Editing a nanobody against an ArsR family regulator

A phenylalanine juts from a helix of our target, an ArsR family transcriptional regulator from Roseospira, and offers its flat, oily ring to a designed nanobody of 121 residues. Every structure and outcome here is a computer's prediction about that interface, and none is a laboratory measurement.

The target sequence is: MIDAKDAKEVAAQEQRLLILRALMDTPAREMNDGMARTALDFRGHRLGIDRVRILLSWLRDARCVEIEDLGQYWVARLTPLGAEVVRAQTVLPGVAHPQDVR

The starting nanobody is: QVQLQESGGGLVQAGGSLRLSCAASGRTDNTVLNGWFRQAPGKEREFVAAILLFLSLTNYADSVKGRFTISRDNAKNTVYLQMNSLKPEDTAVYYCAAKTIGPSNEQEEYWGQGTQVTVSS

Modelled complex:
């Protein structure tokens, strides 16, 4: 039986991938944390901004994004590693595989 | 502040088509989502379609998939709902909506006044 911790981590790994996909699809490969929250909500993941910031911080620590903290909001920018993960050119534990997430 | 004005509603026979327009004015640069909702007499307002502007992603209610298409003309600040293969159960007042996210992550929702669509048998 999958416990609640495992289900939350599976959801987080999908959410991390969805953030990277959203960044890849923007022209400047950047977006603020409110836009990231909106993109997740559009995909059925209703999260508070604090939870979105936890996802973004994880991705920064994994070198998949850079974060500029402007106080009232954050700007996330996709790194080359983050782009490789989205394109399935590398596997990163903690991020869902692109072919497993629509 | 964003103001939304729908147009394009009317009477159409079943199987026909209509194109709704929603012109946005005011401070539109913070808009992240546009959507269409509808409300038939005696029923709750229901979701029809949405477009996430910065990713050009669309969502549709199951009842309209394959028949309705949401799109946006960025130069005109106008969102459209192309409605094909219309059915009597599509009869409703159609409302256009916009969601904005400001610099401090404040979220606001704006609604138009609605346009009547009537589909006759």
């Amino acid at each position: 039986m999958i416990d609640a911790k495992d289900a939350k981590e599976v959801a987080a790994q999908e959410q991390r991938l969805l953030i990277l996909r959203a960044l890849m699809d923007t022209p400047a490969r950047e977006m603020n944390d409110g836009m990231a929250r909106t993109a997740l909500d559009f995909r059925g993941h209703r999260l508070g901004i604090d939870r979105v910031r936890i996802l973004l911080s994880w991705l920064r620590d994994a070198r998949c994004v850079e974060i500029e903290d402007l106080g009232q909001y954050w700007v996330a920018r996709l790194t080359p590693l983050g782009a490789e993960v989205v394109r399935a050119q590398t596997v990163l534990p903690g991020v869902a595989h692109p072919q497993d997430v629509r | 502040q964003v103001q939304l004005q729908e147009s394009g509603g009317g009477l159409v026979q079943a199987g026909g088509s209509l194109r709704l327009s929603c012109a946005a004015s005011g401070r539109t640069d913070n808009t992240v989502l546009n959507g269409w909702f509808r409300q038939a007499p005696g029923k709750e307002r229901e979701f029809v379609a949405a477009i996430l502007l910065f990713l050009s992603l669309t969502n549709y209610a199951d009842s309209v998939k394959g028949r309705f298409t949401i799109s946006r003309d960025n130069a005109k600040n106008t969102v459209y709902l192309q409605m094909n293969s219309l059915k009597p159960e599509d009869t409703a007042v159609y409302y256009c909506a916009a969601k904005t996210i400001g610099p401090s992550n404040e979220q606001e929702e704006y609604w138009g006044q609605g346009t009547q669509v009537t589909v006759s048998s």

Residues are numbered straight along each chain, without an antibody numbering scheme. The phenylalanine is the target's F42. Around it sit the binder's L33, from the first binding loop (CDR1), and A50, L52, L57 and N59, from CDR2. The binder's F54 and L55 rest on nearby helical surface, while CDR3 reaches the target's D33, G34 and Q72. A script picks the edits, and each variant is compared with the best design so far, which we call the template.

L52→V shortens a CDR2 leucine that lies against the target's A39 and F42. It yields a binder predicted to grip far less firmly than the template. No reliable bound arrangement emerges, so there are no new contacts to inspect. Valine is also hydrophobic, which suggests that this position needs leucine's reach or shape as well as its oiliness.

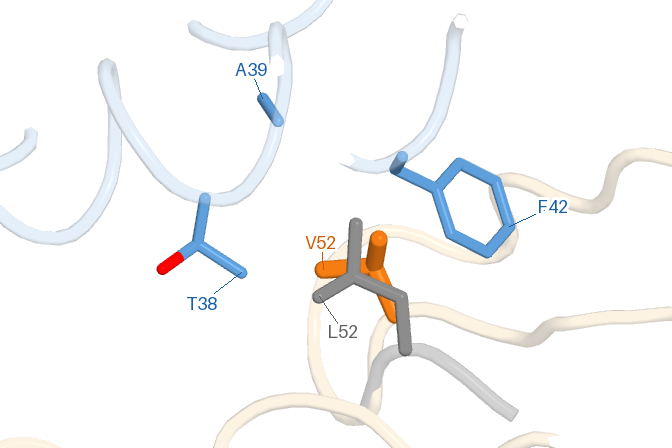
L52→V beside target T38, A39 and F42, with the old side chain in gray, the new one in orange and target residues in blue. The close-ups each come from a single predicted structure, whose polar contacts are dashed; some don't hold up in repeat predictions, and the text doesn't count them.

I51→E puts an acid in place of a CDR2 isoleucine that only grazes the target's F42. Computationally, this variant binds unfavorably compared with the template, and its placement on the target is uncertain. So faint a contact hardly explains the loss. The isoleucine may instead support the loop from within, a job poorly suited to a charge.

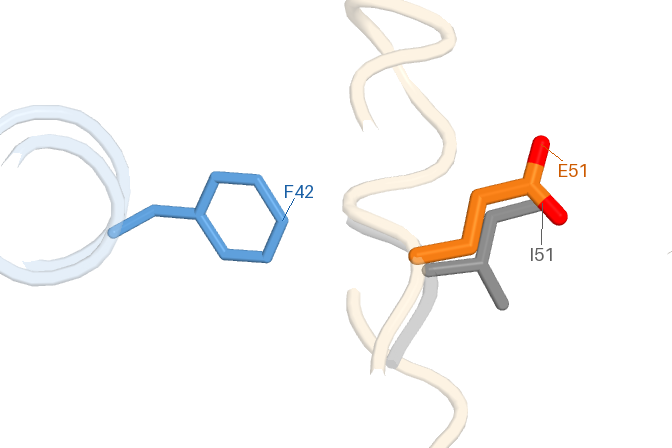
I51→E shown with target F42.

S104→T adds a methyl group to a CDR3 serine that hydrogen bonds to the target's Q72. The threonine form is predicted to grip more tightly, and it becomes the template. T104 rests against the target's Y73 instead of bonding to Q72. The extra carbon probably gives the aromatic ring a better surface to meet.

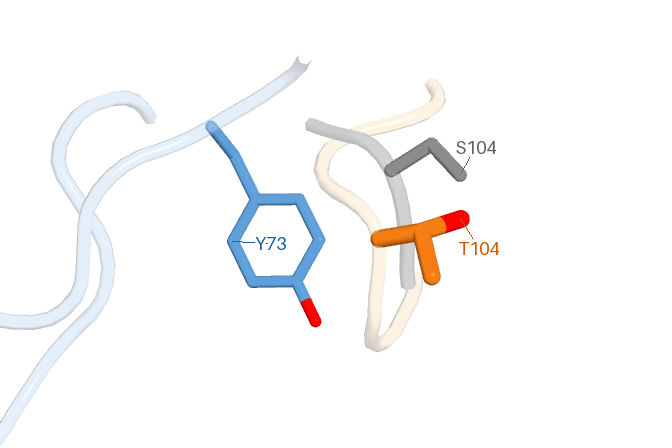
S104→T with target Y73, the earlier binder laid onto the variant's pose.

F54→W enlarges a CDR2 ring that sits on the target's M35 and A39. The prediction flags this variant as probably far looser than the template. It has no convincing docked position, perhaps because tryptophan's double ring is too bulky for the space.

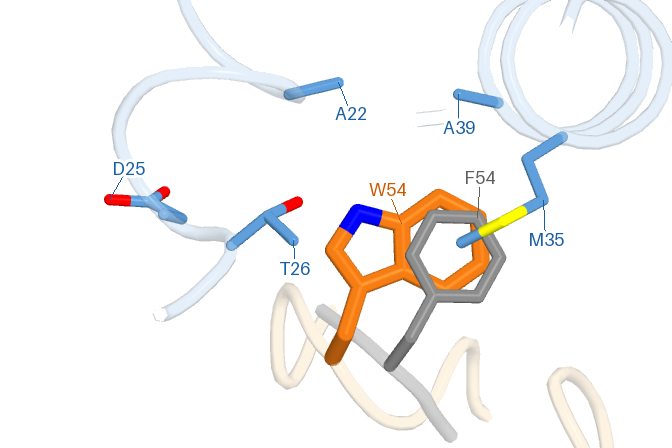
F54→W among target A22, D25, T26, M35 and A39.

G102→S gives a side chain to a CDR3 glycine that just brushes the target's N32. The resulting binder is expected to hold the target more firmly, and the edit is carried forward. The backbones of both S102 and its neighbor P103 now hydrogen bond to N32. Serine is less flexible than glycine, so it may settle the loop into a shape that presents those backbone groups.

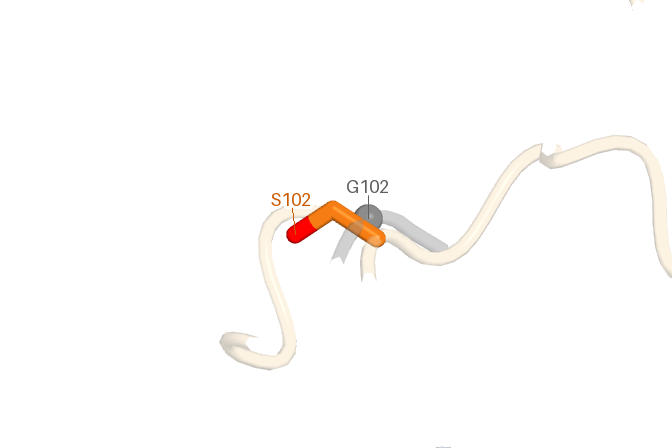
G102→S, with no target residue close enough to be drawn.

L57→Y replaces a CDR2 leucine touching the target's F42 with a longer, aromatic side chain. Computed binding is much less favorable than the template's. The tyrosine still meets F42, and also leans on the target's D25 and hydrogen bonds to it. Elsewhere, though, the binder's L33 and K99 lose the target's T38, and I101 loses the target's M35. The larger residue seems to gain its local contacts by shifting the rest of the interface.

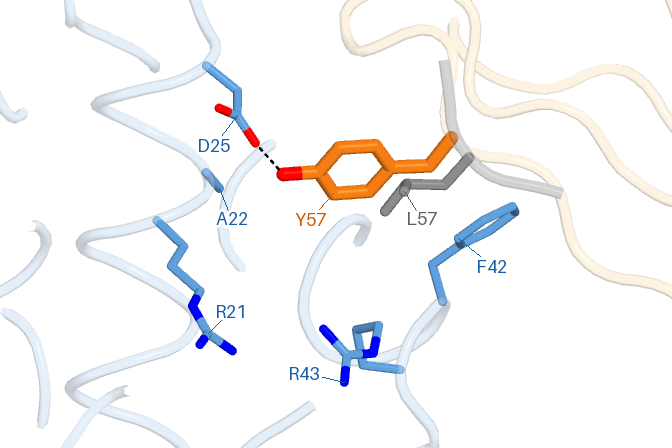
L57→Y with target R21, A22, D25, F42 and R43.

F54→W comes up on the current template, where the binder's phenylalanine touches the target's T26 as well as M35 and A39. The tryptophan form is modelled as gripping far less tightly, again without a dependable pose. The change in CDR3 apparently does nothing to accommodate a bigger ring here.

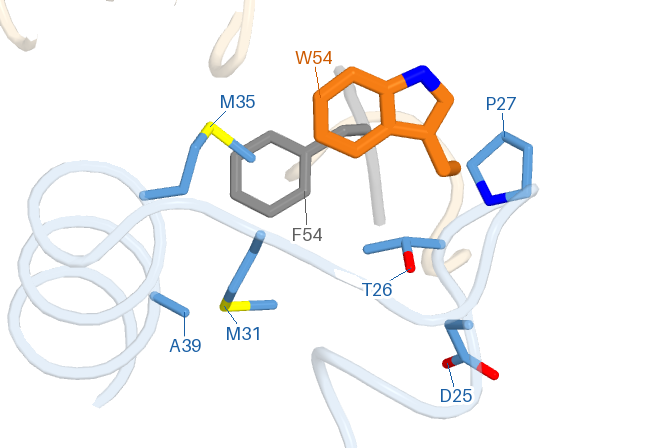
F54→W with target D25, T26, P27, M31, M35 and A39.

E108→S removes a negative charge from a CDR3 position that has no consistent contact with the target. Predicted binding is about the same as the template's, so E108 stays. The serine finds no lasting partner either, which is probably why the swap matters so little.

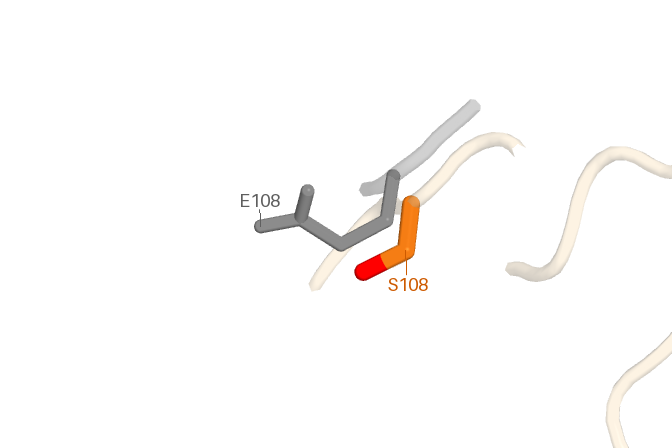
E108→S, with no target residue near enough to appear.

I101→L moves the branch point of a CDR3 side chain that rests on the target's M35 and T38. It gives a binder with a weaker predicted grip. Leucine keeps M35 but trades T38 for the target's G34. The binder also loses A50's contact with F42, K99's hydrogen bond to T38 and S102's backbone bond to N32. These side chains are isomers, so shape is the likely cause, with effects that spread beyond the edited position.

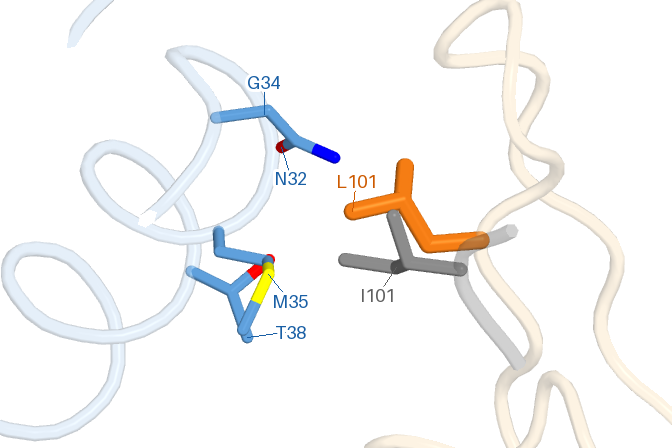
I101→L beside target N32, G34, M35 and T38.

F54→S puts a small polar residue where the CDR2 ring covers the target's T26, M35 and A39. In the calculation, it binds far less favorably than the template and cannot be placed with confidence. Serine presumably leaves that patch uncovered. With both a larger and a smaller replacement faring badly, phenylalanine looks like a close fit.

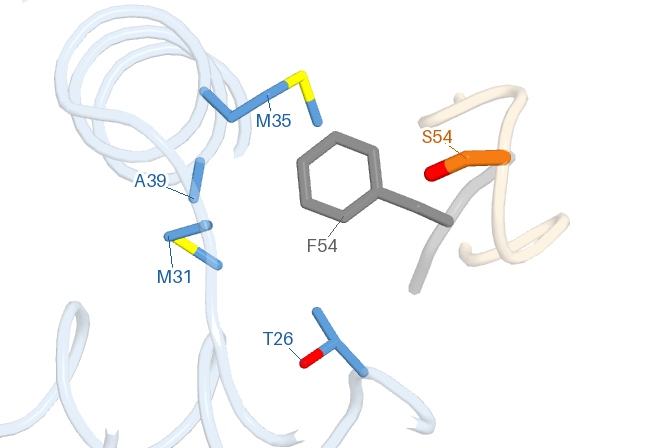
F54→S with target T26, M31, M35 and A39.

N59→L changes a CDR2 asparagine that both touches the target's F42 and hydrogen bonds to its backbone. The leucine form is expected to grip much less tightly, and no trustworthy complex emerges. Leucine is similar in size, but its side chain cannot hydrogen bond, so the edit probably removes a polar anchor at the edge of the oily cluster.

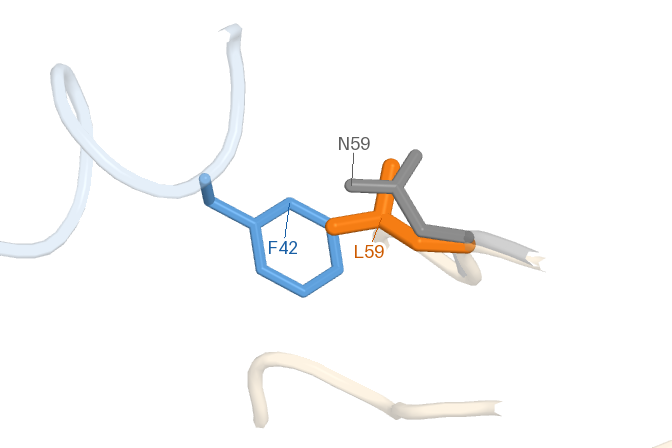
N59→L with target F42, the variant laid onto the template's pose.

P103→R replaces a CDR3 proline whose backbone hydrogen bonds to the target's N32. This variant is predicted to be tighter and takes over as the template. R103 keeps the backbone bond, and the gains appear over in CDR2: F54 reaches the target's A22, while L55 touches the target's R21 and makes a backbone hydrogen bond to D25. The arginine shows no new contact of its own, so releasing proline's constraint may simply let the binder seat better.

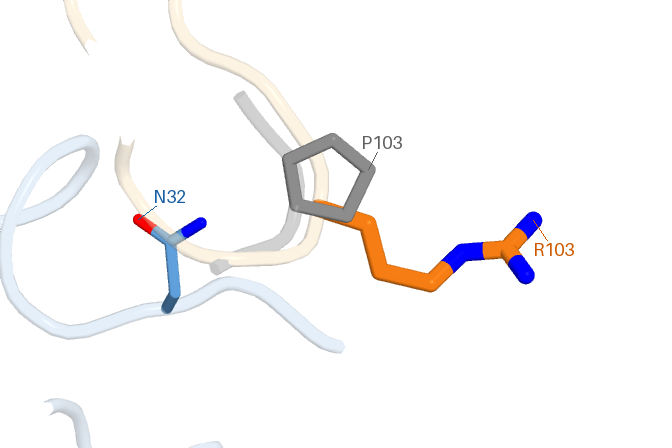
P103→R shown with target N32.

T104→E brings a negative charge to the CDR3 position resting on the target's Y73. It yields a binder expected to hold less firmly than the template. Glutamate still touches Y73, so the contacts alone do not explain the drop. A compact, neutral residue may suit the ring better than a carboxylate that prefers water.

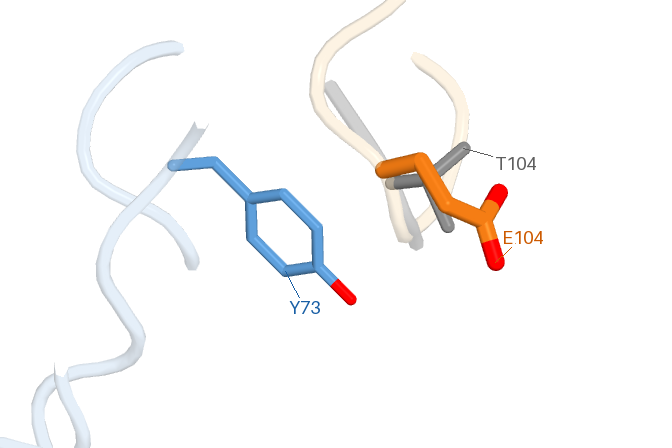
T104→E beside target Y73.

N105→Y puts a large ring in place of a CDR3 asparagine now nestled against the target's N32 and Y73. Computationally, it binds far worse than the template. Tyrosine only skims those two residues. The binder's R103 gains a salt bridge to the target's E68, but hydrogen bonds vanish from N59 to F42, K99 to T38 and S102 to N32. The bulk likely pushes the binder out of register, at a cost one salt bridge cannot repay.

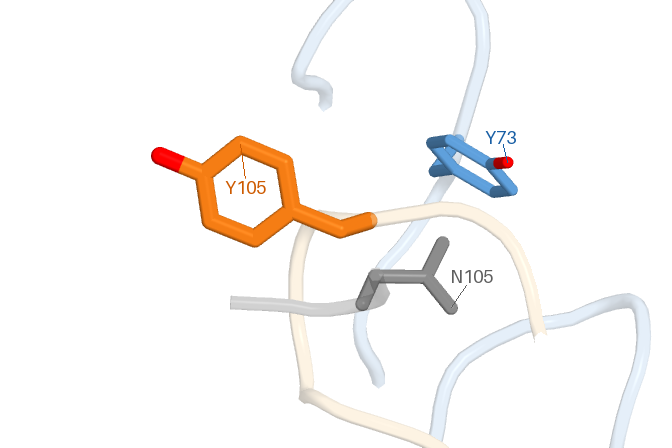
N105→Y with target Y73, the earlier binder laid onto the variant's pose.

I101→V trims a carbon from the CDR3 isoleucine, which in this template lies on the target's M35. The valine form has a looser modelled grip. It touches the target's G34 and M35, just as leucine did. Valine keeps isoleucine's branching and leucine keeps its size, so the two results suggest that this position benefits from both.

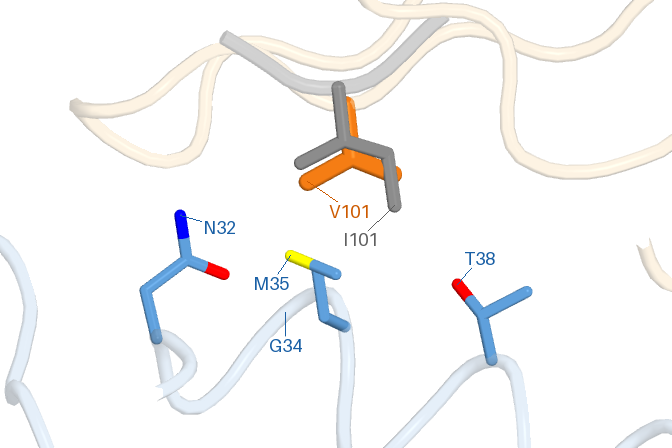
I101→V with target N32, G34, M35 and T38.

L33→I reshapes the CDR1 leucine that meets the target's T38 and F42. The prediction puts it roughly level with the template, which keeps L33. Isoleucine reaches the same target residues, so this spot seems to accept either arrangement of the hydrophobic side chain.

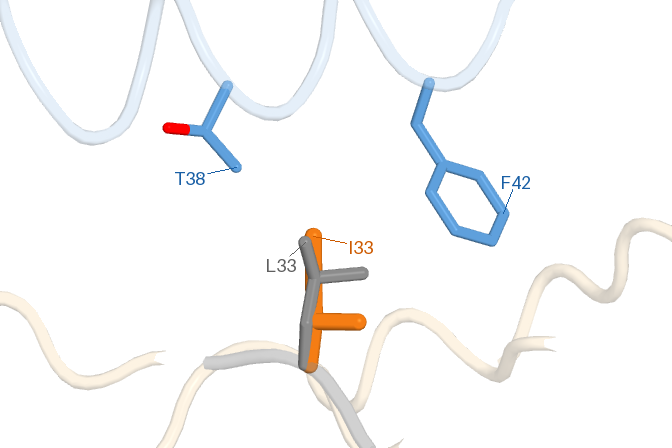
L33→I beside target T38 and F42.

L52→S makes the CDR2 residue against the target's A39 and F42 small and polar. The result is a binder predicted to grip far less firmly, with no well-defined position on the target. Serine and valine differ in polarity but are both shorter than leucine, which points to a need to fill this space.

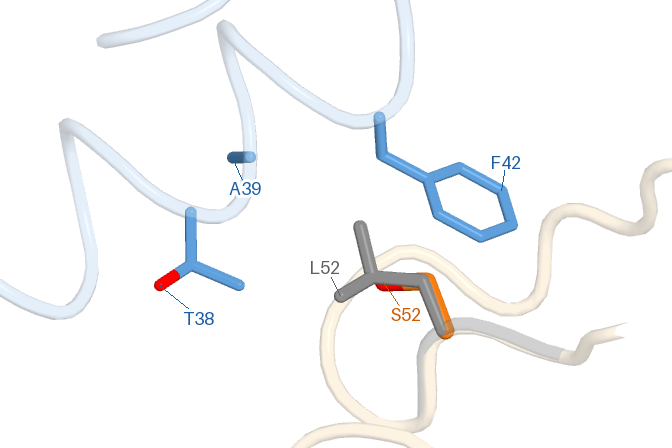
L52→S with target T38, A39 and F42, the variant laid onto the template's pose.

L55→R adds a positive charge where a CDR2 leucine touches the target's R21 and A22 and bonds through its backbone to D25. Computed binding is much poorer than the template's. Arginine forms a salt bridge with D25, but it also presses against the positively charged R21. The binder's F54 loses A22, although N105 gains a hydrogen bond to the target's D33. Repulsion and lost packing probably outweigh the new polar contacts.

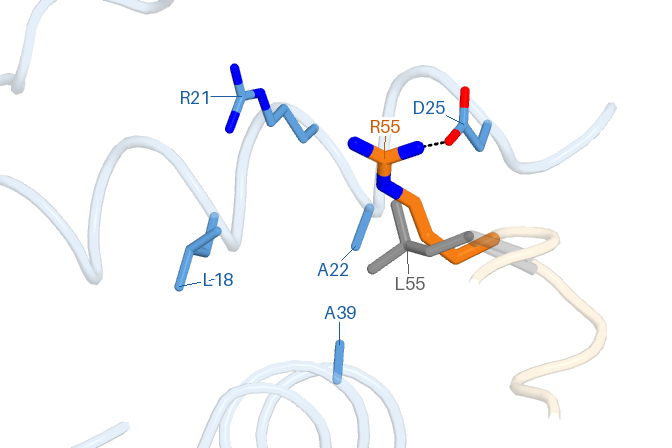
L55→R among target L18, R21, A22, D25 and A39.

L33→K places a flexible, charged side chain at the CDR1 position touching the target's T38 and F42. The lysine form is predicted to grip less tightly, and the template stands. K33 keeps F42 but loses T38. The binder's N105 again picks up the target's D33, while F54 loses A22 and L55 loses both R21 and its bond to D25. Since isoleucine is tolerated here, the charge is a likely culprit.

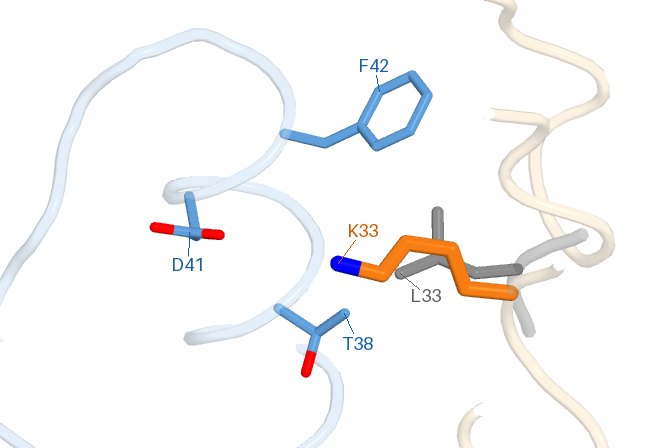
L33→K with target T38, D41 and F42.

The best design overall carries G102→S + P103→R + T104 in place of S104, all in CDR3. It is predicted to bind far better than the starting nanobody, and its interface is modelled with confidence.

Its sequence is: QVQLQESGGGLVQAGGSLRLSCAASGRTDNTVLNGWFRQAPGKEREFVAAILLFLSLTNYADSVKGRFTISRDNAKNTVYLQMNSLKPEDTAVYYCAAKTISRTNEQEEYWGQGTQVTVSS

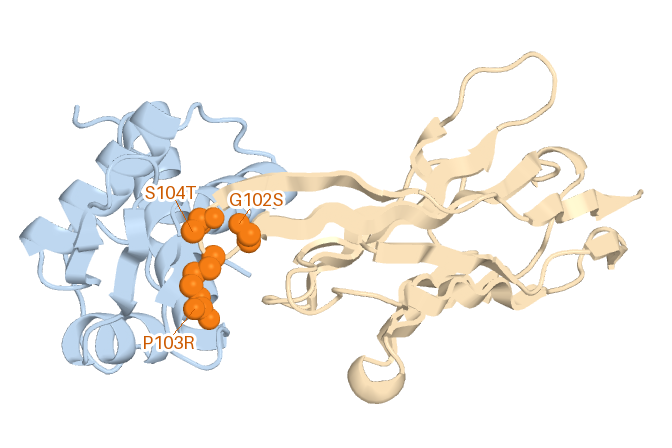
The whole final complex, with the target in pale blue, the binder in pale orange and the side chains that differ from the start as orange spheres.

For this target, the predictions favor a closely fitted hydrophobic cluster around F42, built from the binder's L33, A50, L52 and L57, with N59 hydrogen bonding to the target's backbone. Position 33 accepts leucine or isoleucine, while 52 does best with leucine's full length. Next to that cluster, they favor phenylalanine at binder position 54, over the target's A22, M35 and A39, and uncharged leucine at 55, beside the target's R21.

In CDR3, they favor isoleucine at 101 against the target's M35, with K99 bonding to the target's T38. Serine at 102 and arginine at 103 offer their backbones to the target's N32, and compact, neutral threonine and asparagine at 104 and 105 meet the target's Y73. The predicted risks on the binder are shrinking 52, 54 or 101, putting larger aromatics at 54, 57 or 105, removing the polar group at 59, and adding lysine at 33, arginine at 55 or glutamate at 51 or 104. Throughout, the predictions favor keeping the whole interface seated over winning a new hydrogen bond or salt bridge at its expense.